This is a worked example of improving a small protein binder by changing a few residues at a time. The target is the UPF0251 protein GKC02_03645 from Candidatus Thermoplasmatota, and the binder is a 64-residue minibinder. Every structure and every effect on binding described here was computed by a prediction model; none was measured in a laboratory.

Target sequence: MQYQRGRRRGARWISHIPIVRAFGPLDQPPRGSVQLKFEELEALRLVDLEGMDQEQAAVTMGISRKSLWLDLKRARGKVTEALVTGMIIQVEGGTYMVRGNQASGPERMRMPGRVRGPPAEQRFPEQR
Starting binder sequence: MKKTEKEREAVLQIFYKEAKKYGFTRQDVWELMDVPDFDVAYATEEDIEDFKLFLEDVYIELNQ

In the predicted complex, the starting design laid its second and third helices against a target surface rich in positive charge. Target W69 was the hub: binder F24, D28, L32 and V58 all packed against it, and E31 hydrogen-bonded to it. Around that hub lay basic target residues met by binder acids. D28 paired with K73, E31 with R76, and D57 and E61 both with K66. Near the end of helix 3, L62 rested on L70, K73 and R74. In each round, edits were made to the best design so far, called here the working design.

The first round combined M33→L/D34→W/V40→I. M33 and D34 sit in helix 2 and V40 in the loop after it. Only D34 came near the target, grazing R65. The binder bearing M33→L/D34→W/V40→I was predicted to engage the target more tightly than the starting design did, so all three edits were carried forward. W34 still only grazed R65, and the other two still had no lasting contact. The pose shifted: V35 now packed on K66, while E31 lost its salt bridge with R76, P36 its packing on E55 and V58 its packing on K66. These contacts do not explain the gain, and the three edits cannot be separated.

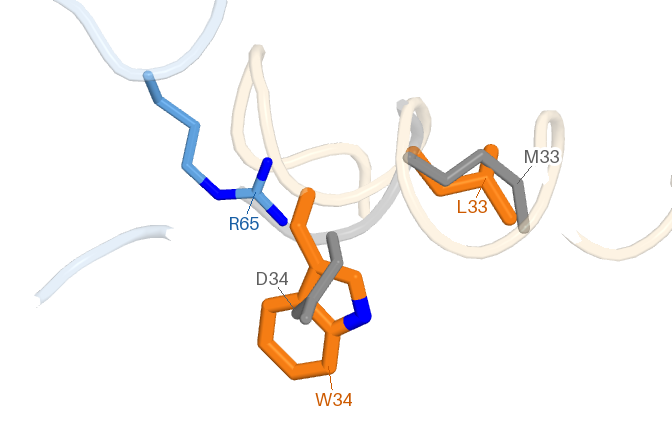
D34→W and M33→L beside target R65, with the old side chains in gray, the new ones in orange and the target's residue in blue. Only one of the repeated predictions is pictured each time, with dashes for its possible hydrogen bonds; the text goes by what most predictions agree on, which may be fewer bonds.

The next round tried L62→I in helix 3, where the leucine packed on target L70 and K73. Our model suggests that L62→I strongly hinders recognition of the target, and the working design stood. No trustworthy placement came back, so there are no new contacts to read. Isoleucine matches leucine in size and greasiness but branches closer to the backbone, so side-chain shape may matter here.

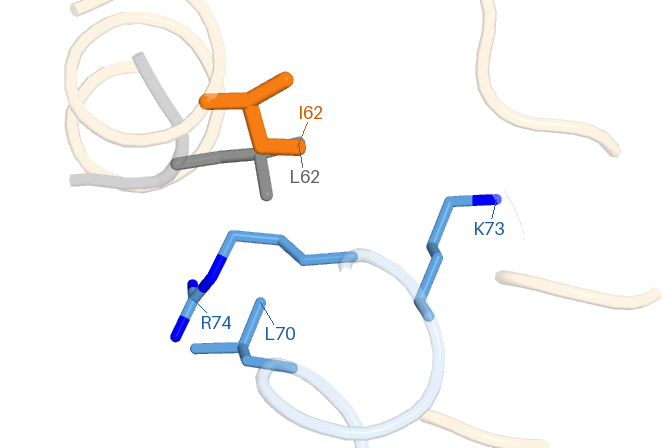
L62→I near target residues L70, K73 and R74.

Then came E31→I/D57→P. In helix 2, E31 hydrogen-bonded to target Q54 and W69, packed on W69, and made a backbone hydrogen bond to R65. In helix 3, D57 formed a salt bridge with K66 and packed on Y3. The E31→I/D57→P variant was built from the working design and was predicted to be much the weaker binder toward the target, so neither edit was kept. The model could not settle on a pose. A likely reason is that both edits remove an acid from a basic surface, though the pair leaves the blame undivided.

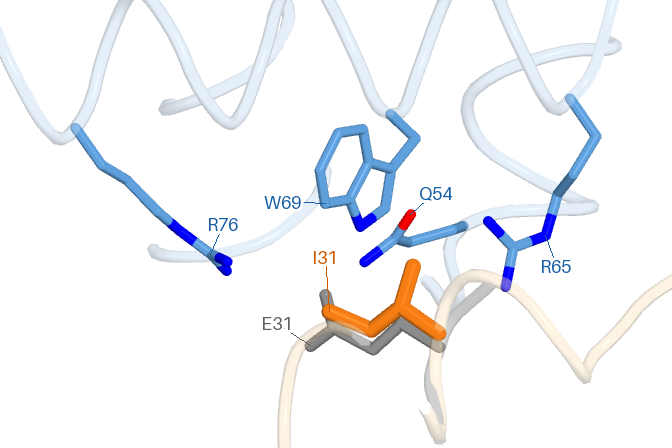
E31→I laid onto the earlier design's pose, with target residues Q54, R65, W69 and R76.

The following round changed one residue, L32→F, in the middle of helix 2, where the leucine packed on target W69. The L32→F variant binds the target far worse, probably, and it was dropped. Its position on the target was left unresolved. Phenylalanine is also greasy, so lost hydrophobicity is an unlikely cause; the different shape against W69 is a better guess.

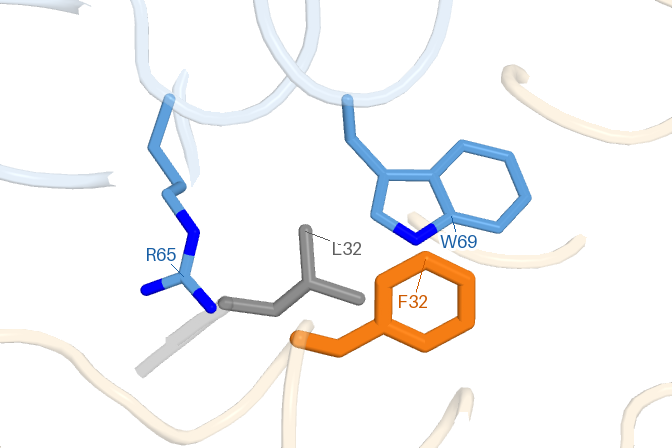
L32→F beside target residues R65 and W69.

V35→A/L62→Y came next. V35, in helix 2, packed on target R65 and K66, and L62 packed on L70 and K73. Checked in silico, V35→A/L62→Y looks like a severe binder downgrade, and the working design was retained. The prediction offered no dependable interface. One edit shrinks a contact residue and the other enlarges one, so a poorer fit is plausible, but the round cannot say which mattered more.

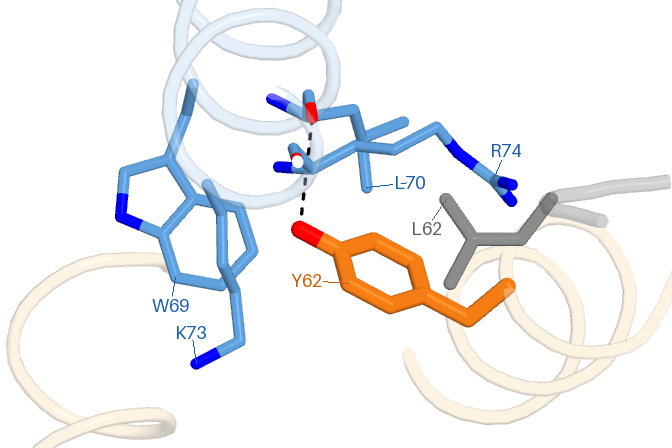
L62→Y near target residues W69, L70, K73 and R74.

Another helix 3 round combined I60→M/E61→I/L62→P. I60 had no lasting contact with the target. E61 formed a salt bridge with K66, packed on L70 and made a backbone hydrogen bond to R74, while L62 packed on L70 and K73. The binder bearing I60→M/E61→I/L62→P was predicted to engage the target much less tightly than the working design does, and it was set aside. No reliable contacts could be read. Isoleucine cannot replace the charge that E61 offered K66, which may be part of the cause, though the proline so close by clouds the picture.

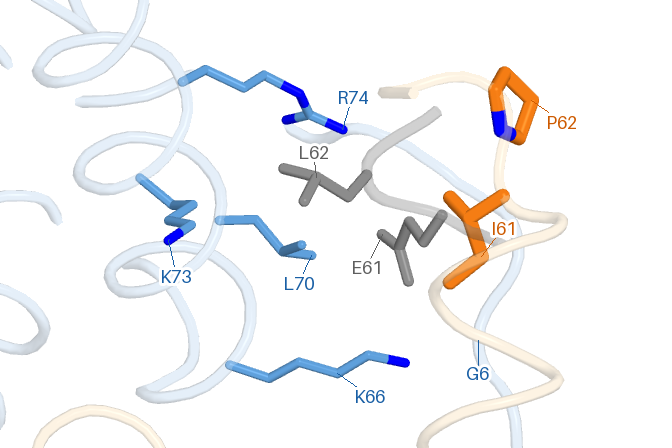
E61→I and L62→P laid onto the earlier design's pose, with target residues G6, K66, L70, K73 and R74.

The round after that paired D50→L/E61→V, both in helix 3. D50 did not meet the target; E61 had the contacts just described. Our model suggests that D50→L/E61→V greatly hinders recognition of the target, and neither edit went forward. Again the binder could not be placed with confidence. Valine, like isoleucine, has no charge to offer K66, which fits the result, but D50→L may have contributed.

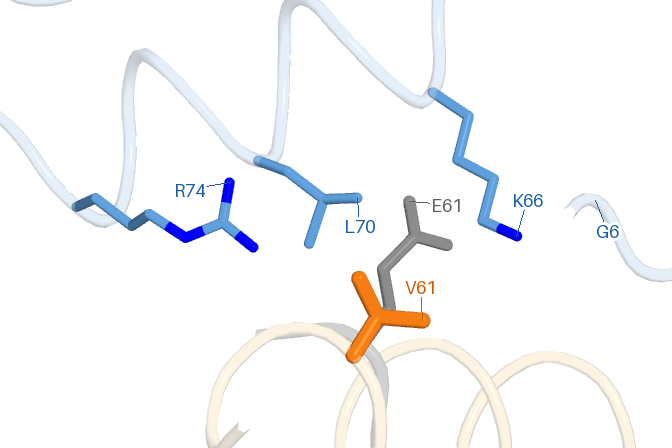
E61→V laid onto the earlier design's pose, with target residues G6, K66, L70 and R74.

F24→L/E56→I was tried next. F24, in the loop before helix 2, packed on target W69, and E56, in helix 3, had no steady contact. The F24→L/E56→I variant was built from the working design and was predicted to be by far the weaker binder toward the target, so F24 and E56 both stayed. No dependable pose emerged. The edits trade an aromatic ring for a smaller side chain and an acid for a greasy one, and this round alone cannot tell which did the harm.

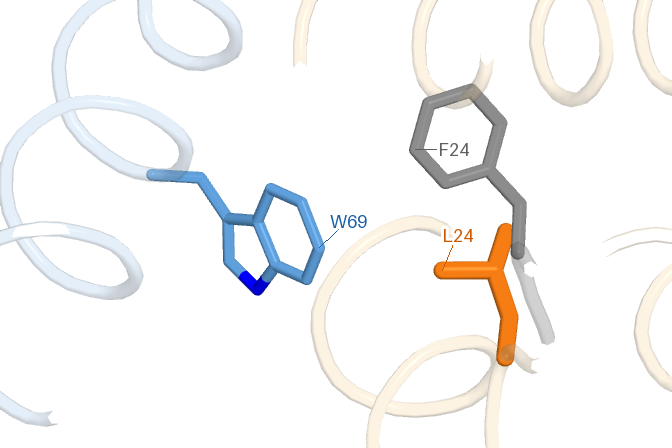
F24→L beside target W69.

Position 32 was revisited with L32→M, again replacing the leucine that packed on target W69. The L32→M variant binds the target far worse, probably, and the leucine stayed. Where the methionine would sit remained unclear. Methionine is greasy and close to leucine in size but unbranched, so, as with phenylalanine, shape is the likelier issue.

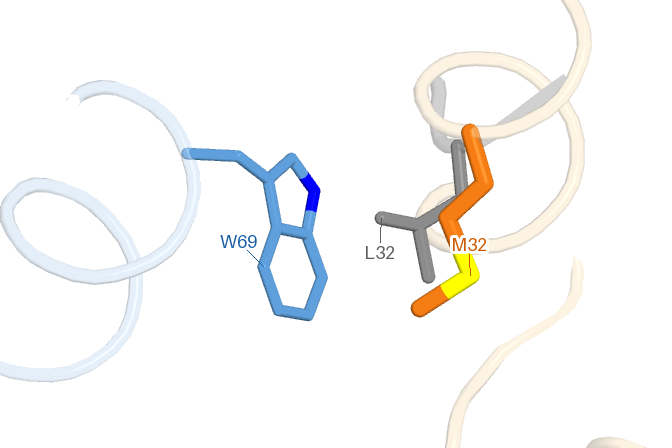
L32→M laid onto the earlier design's pose, with target W69.

The next round tested F24→L by itself, in the loop where the phenylalanine packed on target W69. Checked in silico, F24→L looks like a binder upgrade, and it joined the working design. L24 merely skimmed W69 and K73, but the pose shifted and W34 now packed on Q54 and E55 and made a backbone hydrogen bond to R65. The smaller leucine may have allowed that shift. The result also implies that the earlier failure depended on E56→I, alone or in combination.

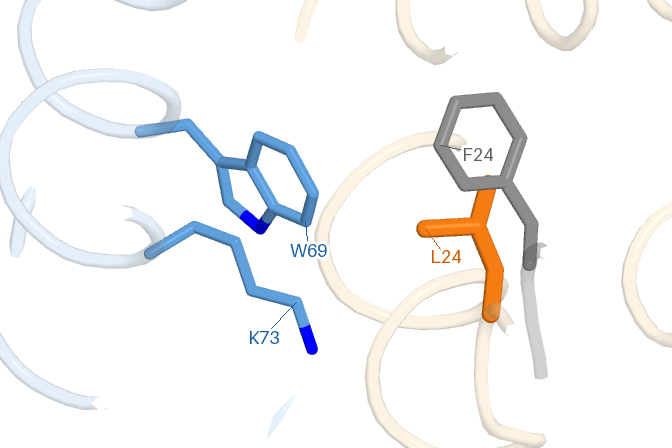
F24→L near target residues W69 and K73.

Y16→R/D47→P followed. Y16, in helix 1, had no steady target contact; D47, near the start of helix 3, used its side chain to hydrogen-bond to the backbone of target M1. The binder bearing Y16→R/D47→P was predicted to engage the target far less tightly than the working design does, and it was rejected. Its interface could not be defined. Proline cannot make D47's side-chain hydrogen bond, a possible factor, but Y16→R may share the blame.

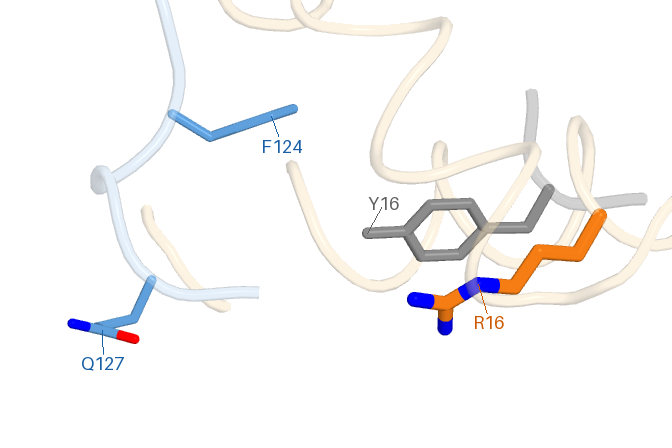
Y16→R near target residues F124 and Q127.

E5→D/E31→M was next. E5, in helix 1, did not touch the target, while E31 hydrogen-bonded to Q54 and W69 and packed on W69. Our model suggests that E5→D/E31→M badly hinders recognition of the target, so both glutamates stayed. No firm placement resulted. Methionine lacks the carboxylate of E31, as isoleucine did, and its loss probably weighed more than the mild, charge-preserving change at E5.

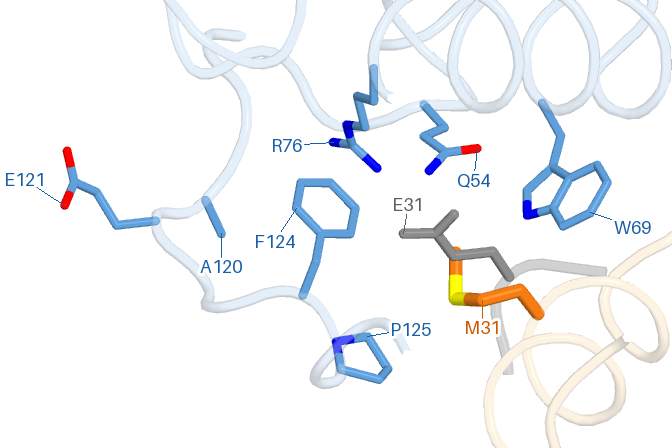
E31→M near target residues Q54, W69, R76, A120, E121, F124 and P125.

The following round joined E5→K/P36→V. E5 again had no contact of its own, and P36, in helix 2, packed on target M1. The E5→K/P36→V variant was built from the working design and was predicted to be the stronger binder toward the target, so both edits were carried forward. Neither new residue held a lasting contact, and the packing on M1 was gone, but the pose shifted and V35 now packed on W69 as well. That added contact may have helped; which edit brought it about is unknown.

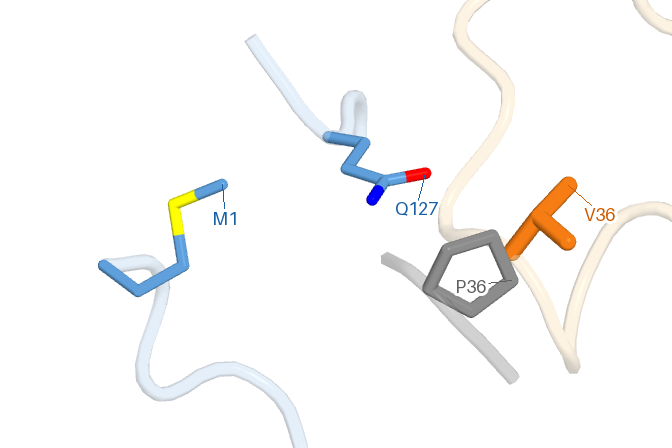
P36→V near target residues M1 and Q127.

W34→L then tested the tryptophan that had arrived in the opening round. By now W34 packed on target Q54, E55 and R65 and made a backbone hydrogen bond to R65. The W34→L variant binds the target worse, probably, though the loss was less drastic than in many rounds, and the tryptophan stayed. L34 kept the backbone hydrogen bond but lost the packing, and D37's salt bridge with R65 disappeared. Leucine is smaller and lacks the broad aromatic surface, which likely accounts for the lost packing.

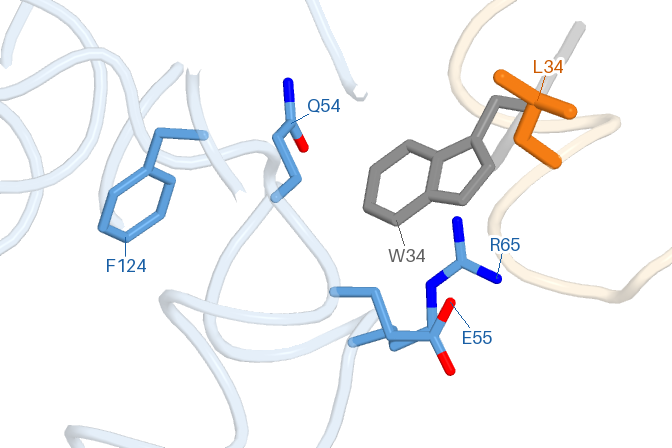
W34→L near target residues Q54, E55, R65 and F124.

L32→Y/V35→A/D39→K came next. L32 packed on target W69, V35 on R65, K66 and W69, and D39, in the loop after helix 2, on nothing. Checked in silico, L32→Y/V35→A/D39→K looks like a drastic binder downgrade, and none of it was kept. The model gave no usable pose. Two contact residues changed size at once, so a disturbed fit around W69 is a fair inference, without a verdict on any single edit.

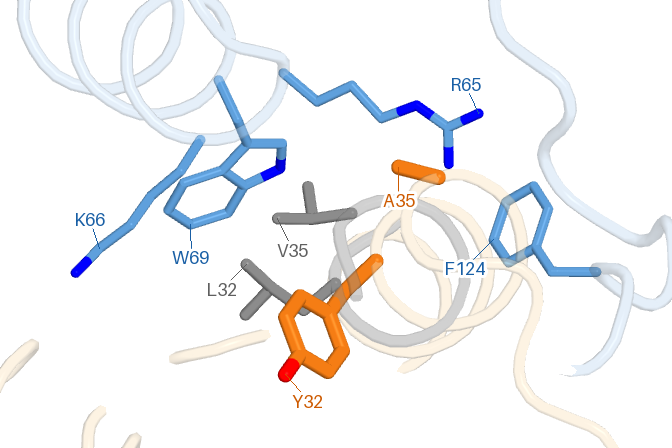
L32→Y and V35→A laid onto the earlier design's pose, with target residues R65, K66, W69 and F124.

Q27→N/V35→Y/D47→G was then tried. V35 had the three contacts just named, while Q27, in helix 2, and D47 had no steady ones in the current pose. The binder bearing Q27→N/V35→Y/D47→G was predicted to engage the target very much less tightly than the working design does, and it was discarded. Nothing reliable could be said of its contacts. Tyrosine is far bulkier than valine and may not fit there, but the other two edits cannot be cleared.

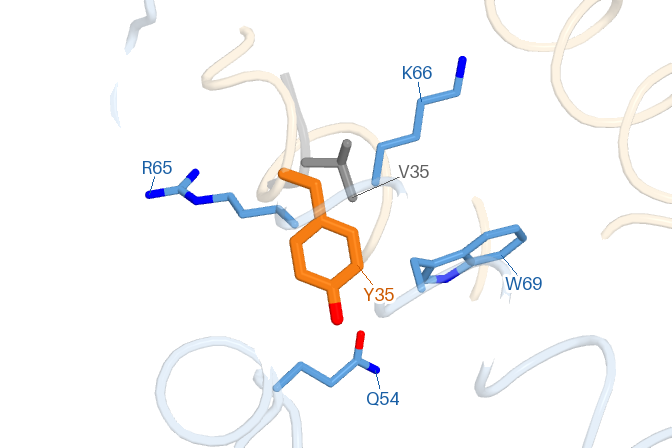
V35→Y laid onto the earlier design's pose, with target residues Q54, R65, K66 and W69.

The next round placed two prolines, L24→P/L32→P. L24 skimmed target W69 and K73, and L32 packed on W69. Our model suggests that L24→P/L32→P severely hinders recognition of the target, and both leucines remained. The complex could not be placed. Proline disfavors the interior of a helix, so L32→P may have disturbed helix 2, though L24→P was not tested apart.

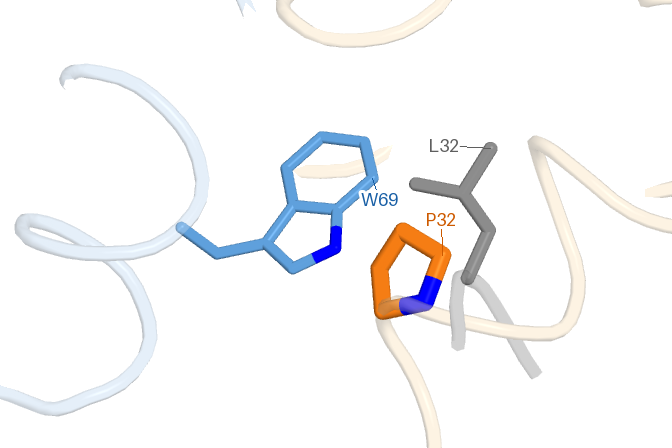
L32→P beside target W69.

The last round was W34→M/V35→I, at neighboring helix 2 positions. W34 packed on target Q54, E55 and R65 with its backbone hydrogen bond to R65, and V35 packed on R65, K66 and W69. The W34→M/V35→I variant was built from the working design and was predicted to be much the weaker binder toward the target, so it was not adopted. I35 kept all of V35's contacts. M34 kept only the backbone hydrogen bond, and D37's salt bridge with R65 was lost. Missing aromatic packing at 34 is the likelier reason, though V35→I was not tested alone.

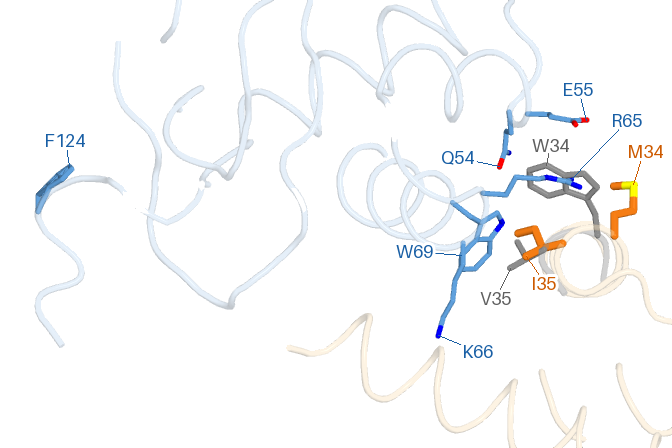
W34→M and V35→I near target residues Q54, E55, R65, K66, W69 and F124.

The best design overall was therefore the one reached with E5→K/P36→V. It differs from the start by E5→K, F24→L, M33→L, D34→W, P36→V and V40→I, and it is predicted to bind far better than the starting design.

Final binder sequence: MKKTKKEREAVLQIFYKEAKKYGLTRQDVWELLWVVDFDIAYATEEDIEDFKLFLEDVYIELNQ

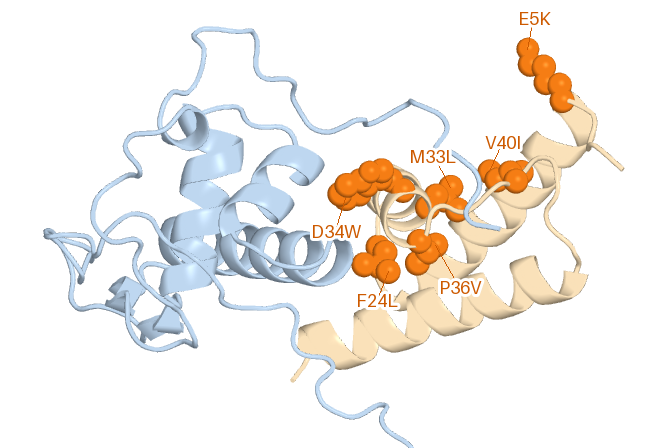
The whole final complex, with the target in pale blue, the binder in pale orange and the side chains that differ from the start as orange spheres.

What the predictions favor for this target is a compact greasy core ringed by acids. The core centers on target W69. Position 32 should stay leucine: phenylalanine and methionine each failed alone, and tyrosine and proline failed in company. Position 62, against L70 and K73, also favors leucine, since even isoleucine failed alone. Valine suits position 35, although its replacements were only ever tested alongside other edits. Position 34 favors a broad aromatic residue, and tryptophan outdid leucine there in a direct comparison. Position 24 does better with leucine than with phenylalanine.

Around that core, the target's lysines and arginines call for negative charge. In the final design D28 pairs with K73, E61 with K66 and D37 with R65, while E31 hydrogen-bonds to Q54 and W69. Greasy replacements at 31 and 61 failed every time, though never tested alone. It also seems wise to avoid proline within the contacting helices and to be wary of changing several contact residues at once. Finally, some gains came with shifts in pose rather than new contacts at the edited residue, so a position that touches nothing may still matter.